# Fitting a helical minibinder to a phage head-tail connector protein

How does a small protein grip a surface that is oily in the middle and polar around the rim? That was the problem posed by this phage gp6-like head-tail connector protein from Bacillales. Its leucines, alanines and aromatic rings offered surface to bury, while the neighbouring amides and carboxylates needed water or hydrogen-bonding partners.

The target sequence: MALSANALTSVTAVKEYLKIDATDTSQDSLFEALINASSNVIENYCNRSFIESTYTDEEYDGKETSNLILKNFPVYSVTSIKIDDVLVDSTEYKVRKDSGIVVRLNSVWPAGIMNIKVTYTAGYTAIPADVELACKHLVMFFYKMDVADFGRTFGEGIVLRPEAIPPQIRIILGPYRRVLV

The starting binder, 74 residues long: HKLSNSELSNEALIFLLAAGLGGKSNEKAYQKAIEILREKGFSEEVIEAYKELKNASKEEKRKKASEFVELLYQ

Every structure and binding effect you will meet here was computed, and none was measured.

At the start, the binder's first helix lay against target Leu30, Leu34, Ala37, Phe142, Phe150 and Phe154. Its fourth helix covered target Ser26, Ser29, Leu30 and Tyr143. Each variant was built on the best design so far, which I will call the parent.

## Ser6→Arg

Giving the binder Ser6→Arg produced no real change in predicted binding. Neither the serine nor the much longer arginine, on the first helix, made a lasting contact with the target. The parent stayed.

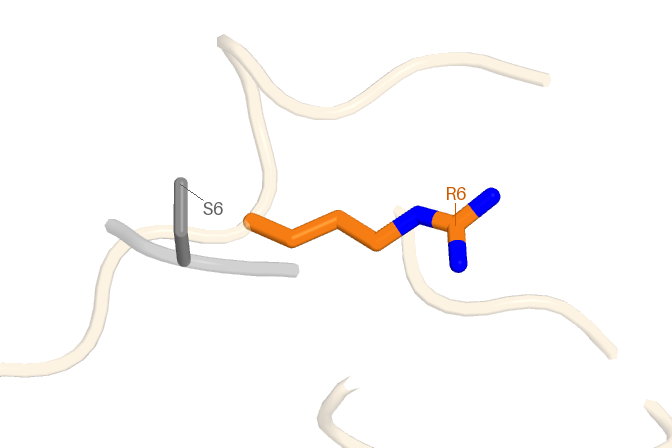
Ser6→Arg, with the old binder overlaid on the new pose, the old side chain gray and the new one orange; target residues, blue in these close-ups, are too distant to appear. Dashes in these pictures mark polar contacts in a single prediction; the description keeps to bonds found in a majority of the models.

## Phe15→Leu/Leu17→Glu

For Phe15→Leu/Leu17→Glu, predicted binding was far lower. In the parent's first helix, Phe15 had rested on target Phe150, Phe154 and Ile158, and Leu17 on target Leu30 and Leu34. The variant could not be placed reliably. Burying a carboxylate among leucines is costly, which makes Glu17 a suspect, but the replacements were not separated. Both were dropped.

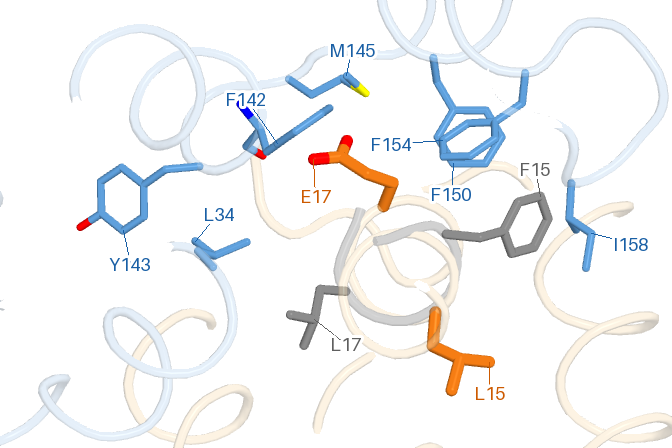
Phe15→Leu/Leu17→Glu laid onto the parent's pose, near target Leu34, Phe142, Phe150 and Phe154.

## Glu11→Phe

After Glu11→Phe, the binder showed a gain in predicted affinity over the parent. On the first helix, the glutamate had touched target Leu160, whereas the phenylalanine met target Ile158. The pose also shifted: binder Leu13 took over target Ala37 and Phe142 from binder Ile14, and reached target Leu160. Removing a charge beside an oily loop may have helped, as may the repacking. This variant became the parent.

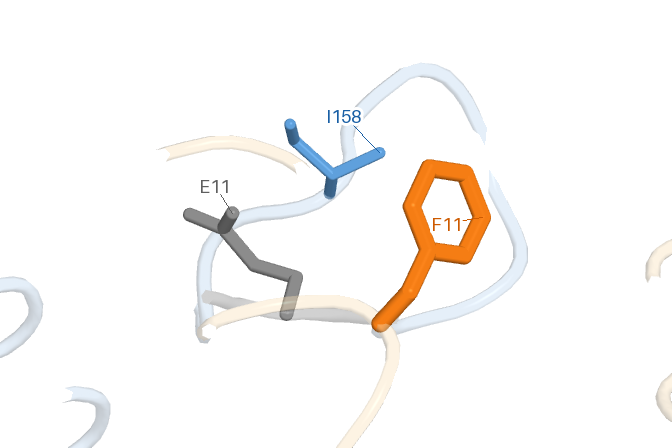
Glu11→Phe beside target Ile158, with the old binder overlaid on the new pose.

## Arg62→Asn

When Arg62→Asn was introduced, the computed verdict was severe impairment. From the fourth helix, arginine had lain against target Leu30 and Tyr143 and hydrogen-bonded to the tyrosine's backbone. Asparagine bonded to target Gln27 and Tyr143 but left Leu30, and binder Ser66 lost its packing too. Hydrogen bonds apparently could not substitute for arginine's long hydrocarbon stem, and Arg62 stayed.

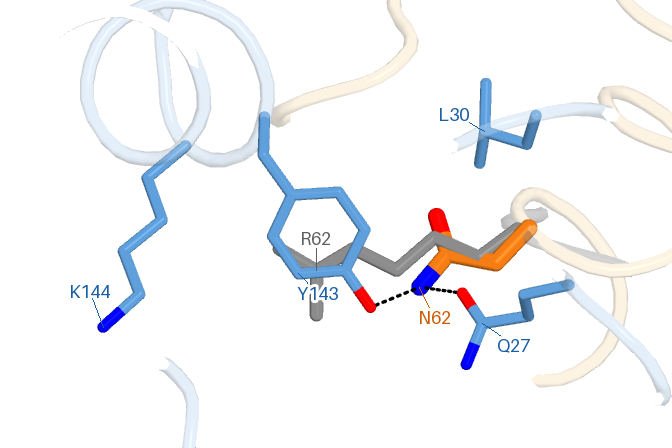
Arg62→Asn among target Gln27, Leu30, Tyr143 and Lys144.

## Gly23→Ser/Ala65→Phe

The Gly23→Ser/Ala65→Phe variant was predicted to perform far worse than the parent. Gly23, in a loop, had only grazed target Met145 and Asp146, while Ala65, on the fourth helix, sat against target Leu30. No dependable pose emerged. A ring may not fit where a methyl did, or the loop may need glycine's flexibility. Neither replacement was kept.

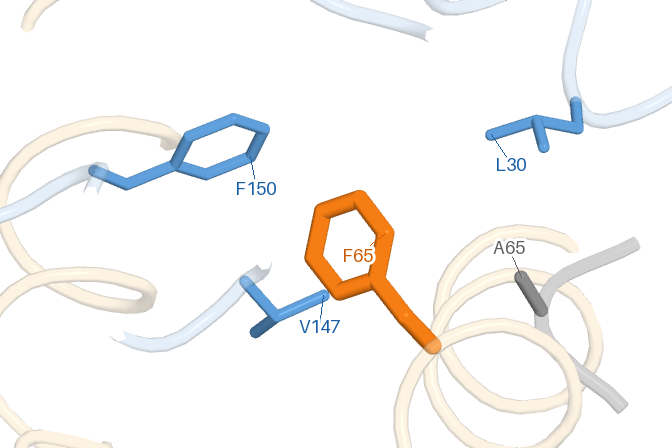
Ala65→Phe with target Leu30, Val147 and Phe150.

## Leu21→Trp

With Leu21→Trp, the result was a large loss of predicted binding. This loop leucine had contacted target Leu30 and Leu34. Tryptophan kept Leu30, reached target Met145 and hydrogen-bonded to the backbone of target Phe142, but gave up Leu34. Binder Leu16 and Arg62 also came off target Leu30, so the bulky ring probably disturbed the surrounding packing. Leucine remained.

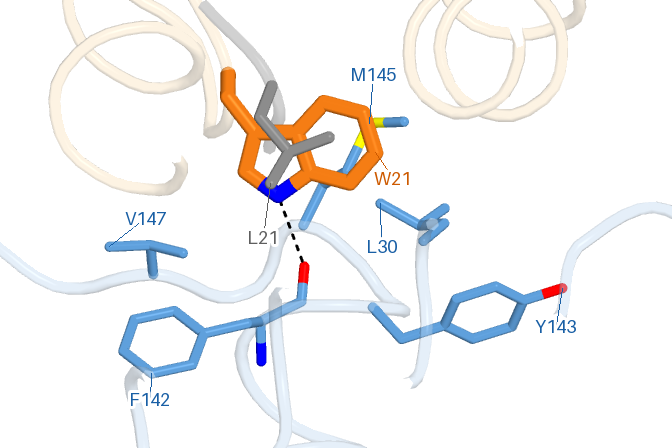
Leu21→Trp near target Leu30, Phe142 and Met145, with the old binder overlaid on the new pose.

## Lys24→Val/Ala29→Val

For Lys24→Val/Ala29→Val, modelled binding fell sharply. The loop's backbone hydrogen bond from Lys24 to target Asp146 disappeared. On the second helix, Ala29 had brushed target Phe154, and valine now leaned on target Val147. The pose moved, pulling binder Leu13 off target Ala37, Phe142 and Leu160. Either valine could have caused this, and both were discarded.

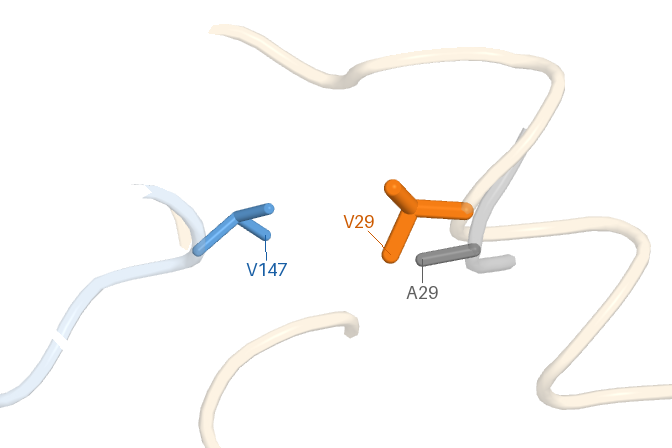
Ala29→Val beside target Val147, with the old binder overlaid on the new pose.

## Leu13→Val

After Leu13→Val, predicted affinity was lower than the parent's. Valine still touched target Ala37 and Phe142 but no longer reached target Leu160. Shorter, and less comfortable in a helix, it presumably filled this spot less well. Leu13 was retained.

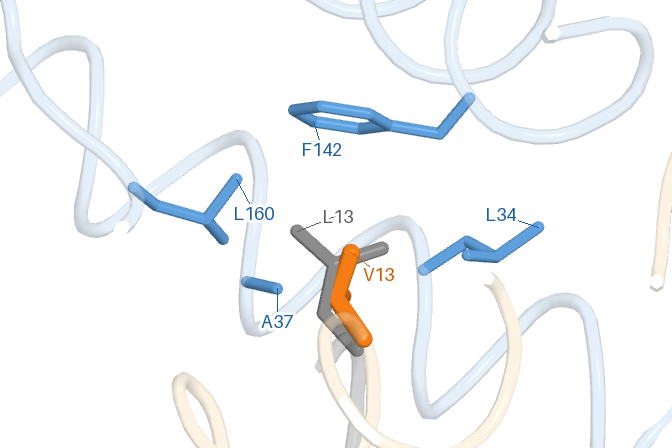
Leu13→Val among target Leu34, Ala37, Phe142 and Leu160.

## Asn10→Arg/Ser66→Tyr

Once Asn10→Arg/Ser66→Tyr went in, the prediction was heavy impairment. Asn10, on the first helix, had hydrogen-bonded to target Asn40 and the backbone of Ile158. Ser66, on the fourth, had bonded to the backbone of target Ser26 and Leu30. The variant found no convincing placement. Small polar groups that sit so close probably leave little room for bulk, though either replacement could be responsible. The parent stood.

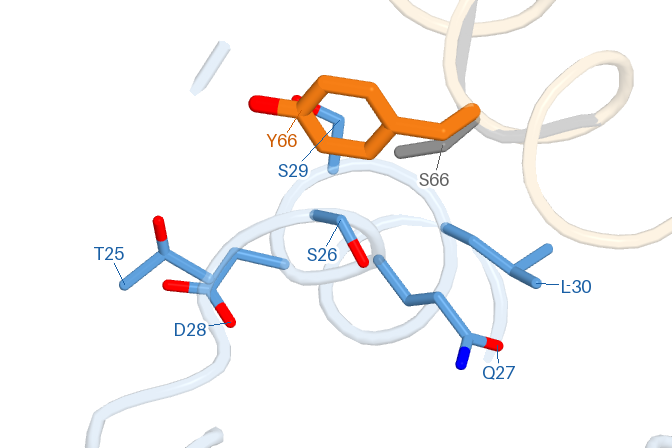
Ser66→Tyr laid onto the parent's pose, against target Ser26, Gln27, Ser29 and Leu30.

## Lys24→Arg

The Lys24→Arg variant performed on par with the parent in the prediction. Where lysine had made a backbone hydrogen bond to target Asp146, arginine formed a salt bridge with it and touched target Val147. Water may have competed too well for those charges to leave a net benefit. Lysine stayed.

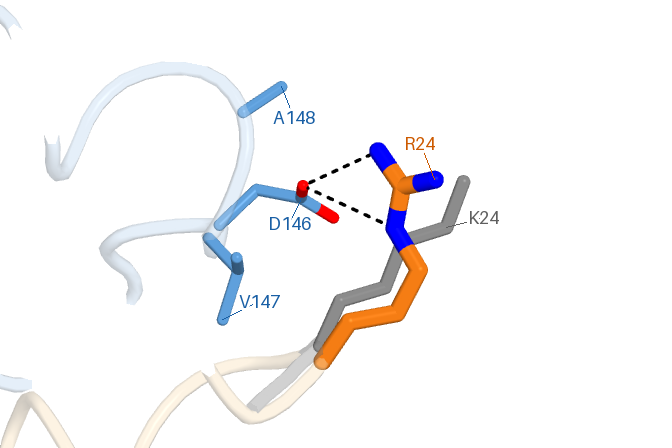
Lys24→Arg beside target Asp146, Val147 and Ala148.

## Val69→Lys

Putting in Val69→Lys brought a steep loss of predicted binding. On the fourth helix, valine had nestled against target Met1, Ser29 and Ala33. With lysine, the pose became uncertain. A long, charged side chain likely suited this snug, uncharged patch poorly, so valine was kept.

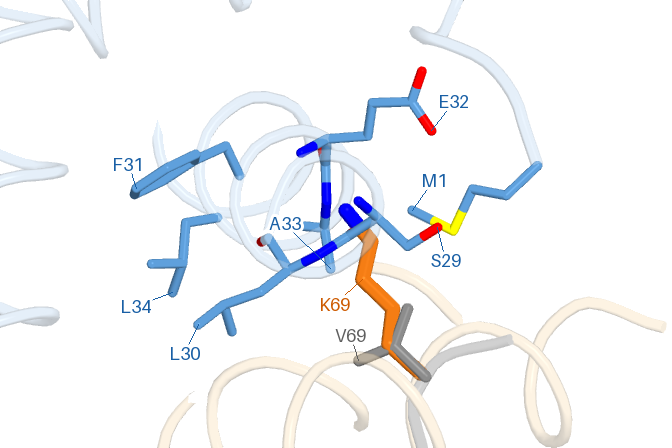
Val69→Lys laid onto the parent's pose, near target Met1, Ser29 and Ala33.

## Leu21→Phe

For Leu21→Phe, computed binding was much lower. The ring touched target Leu30, Tyr143 and Met145 but, like tryptophan, abandoned target Leu34. Binder Leu16 again lost target Leu30, and new contacts elsewhere did not compensate. Together, the aromatic variants suggested that leucine's branched shape mattered more than extra surface. The parent was unchanged.

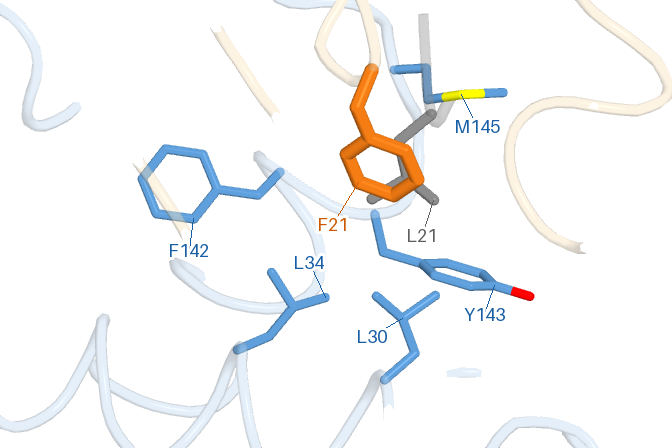
Leu21→Phe among target Leu30, Leu34, Tyr143 and Met145.

## Ser6→Arg/Phe15→Leu

After Ser6→Arg/Phe15→Leu, predicted affinity rose above the parent's. Serine had scarcely reached target Asn40, but arginine now hydrogen-bonded to target Asn40 and Asn44 and formed a salt bridge with target Glu43. Neither residue at position 15 held a steady contact, and binder Leu13 let go of target Leu160.

Recall that Arg6 alone had made no difference on the starting design. The shift that came with Phe11 may have brought it within reach, although Leu15 could also have contributed. The pair was carried forward as the new parent.

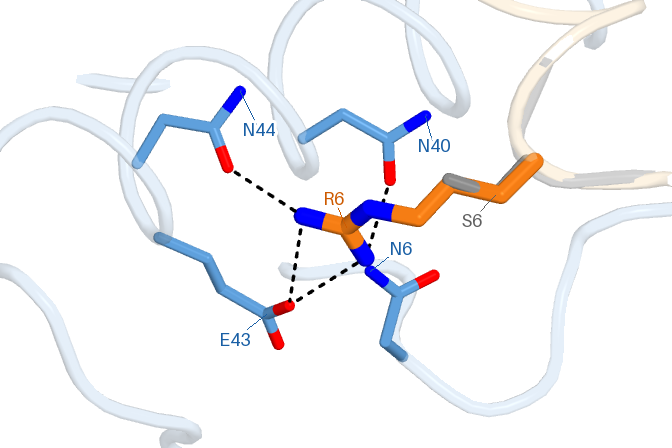
Ser6→Arg with target Asn40, Glu43 and Asn44.

## Tyr73→Met

When Tyr73→Met was introduced, the computed verdict was essentially no change. Both side chains, near the end of the fourth helix, rested on target Met1, so an aromatic ring seemed unnecessary there. Tyrosine stayed.

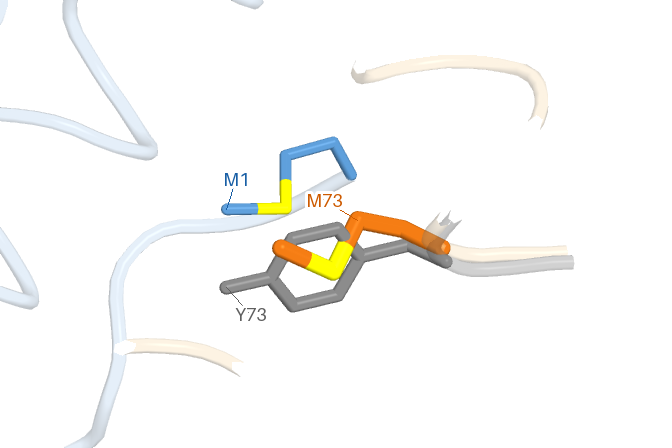
Tyr73→Met beside target Met1.

## Lys24→Glu

The Lys24→Glu variant was predicted to do about as well as the parent. Lysine here only skimmed target Asp146 and Val147. Glutamate used its backbone to hydrogen-bond to Asp146 and packed against Val147, while binder Leu17 lost target Phe150. Charge at this loop position apparently mattered little, and the replacement was not adopted.

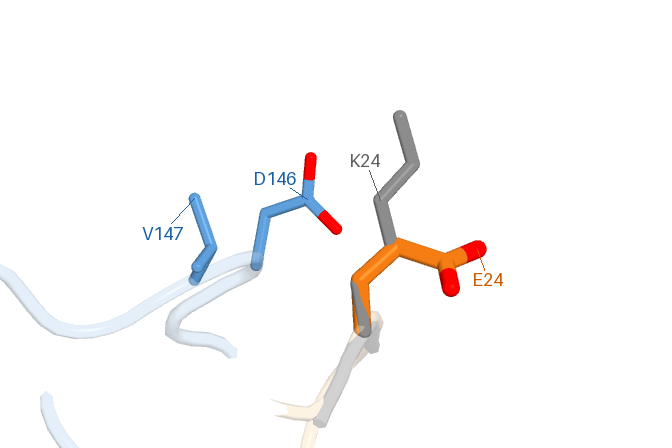
Lys24→Glu beside target Asp146 and Val147.

## Phe11→Trp/Leu13→Met

With Phe11→Trp/Leu13→Met, the result was a loss of predicted binding. Neither ring at position 11 held a steady contact in this background, and methionine touched target Ala37 and Phe142 just as leucine had. The contacts therefore did not explain the loss, and both replacements were dropped.

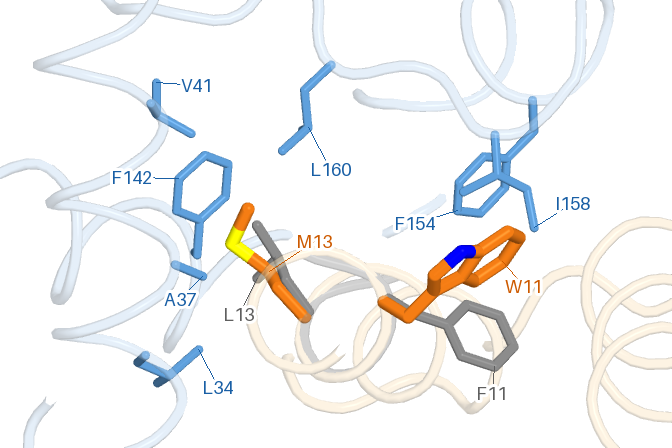
Phe11→Trp/Leu13→Met near target Ala37, Phe142, Phe154 and Ile158.

## Phe11→Tyr/Lys24→Phe

For Phe11→Tyr/Lys24→Phe, predicted binding was far lower. In the parent, Phe11 had no lasting target contact and Lys24 only brushed target Asp146 and Val147, yet the variant had no trustworthy pose. Such sparse contacts could not say why, or which replacement was responsible. Neither was kept.

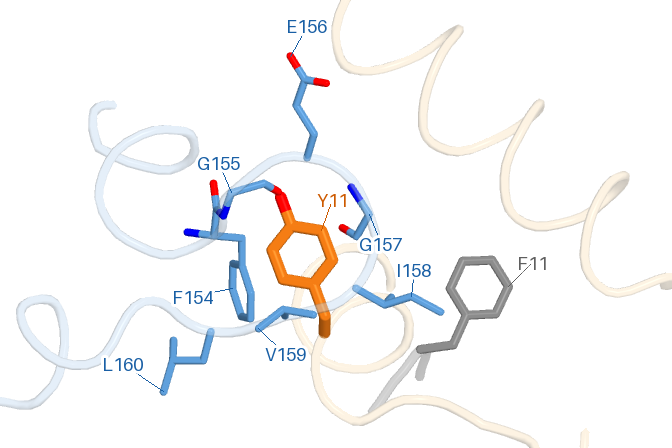
Phe11→Tyr laid onto the parent's pose, near target Phe154, Ile158 and Leu160.

## What this target wants from a binder

The best design carried Ser6→Arg/Glu11→Phe/Phe15→Leu. It was predicted to bind far better than the starting binder, and its interface was modelled with confidence.

Its sequence: HKLSNRELSNFALILLLAAGLGGKSNEKAYQKAIEILREKGFSEEVIEAYKELKNASKEEKRKKASEFVELLYQ

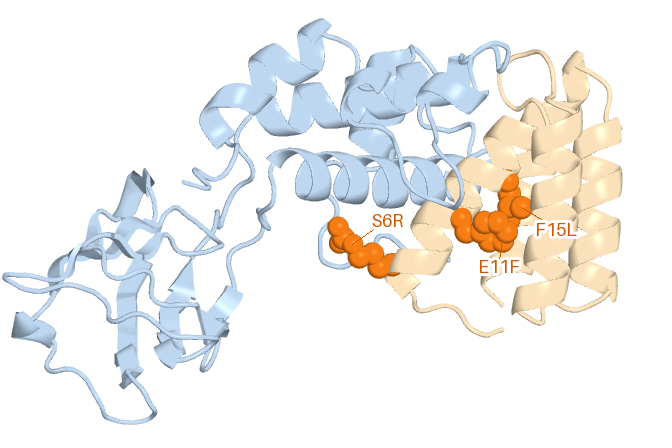
The final complex, with the target pale blue, the binder pale orange and the side chains that differ from the start as orange spheres.

The predictions favored a closely fitted, aliphatic centre. Binder Leu13 covered target Ala37 and Phe142, Leu21 covered target Leu30 and Leu34, and Leu17 lay among target Phe142, Met145, Phe150 and Phe154. On the fourth helix, they favored a long Arg62 spanning target Leu30 and Tyr143, and a compact, nonpolar Val69 against target Ala33. Small Ala65 and Ser66 also looked worth keeping, though each was changed only as part of a pair.

At the polar rim, the favored design set Arg6, introduced together with Leu15, against target Asn40, Glu43 and Asn44, with binder Asn10 also bonding to Asn40. Phenylalanine was preferred to glutamate at binder position 11, perhaps through its effect on the pose. Position 24 tolerated either charge, and position 73 accepted methionine.

The predictions argued against aromatic rings at binder position 21, shorter side chains at 13 or 62, lysine at 69 and, less certainly, a carboxylate at 17. Above all, they favored preserving the packing around target Leu30, since new contacts did not make up for disturbing it.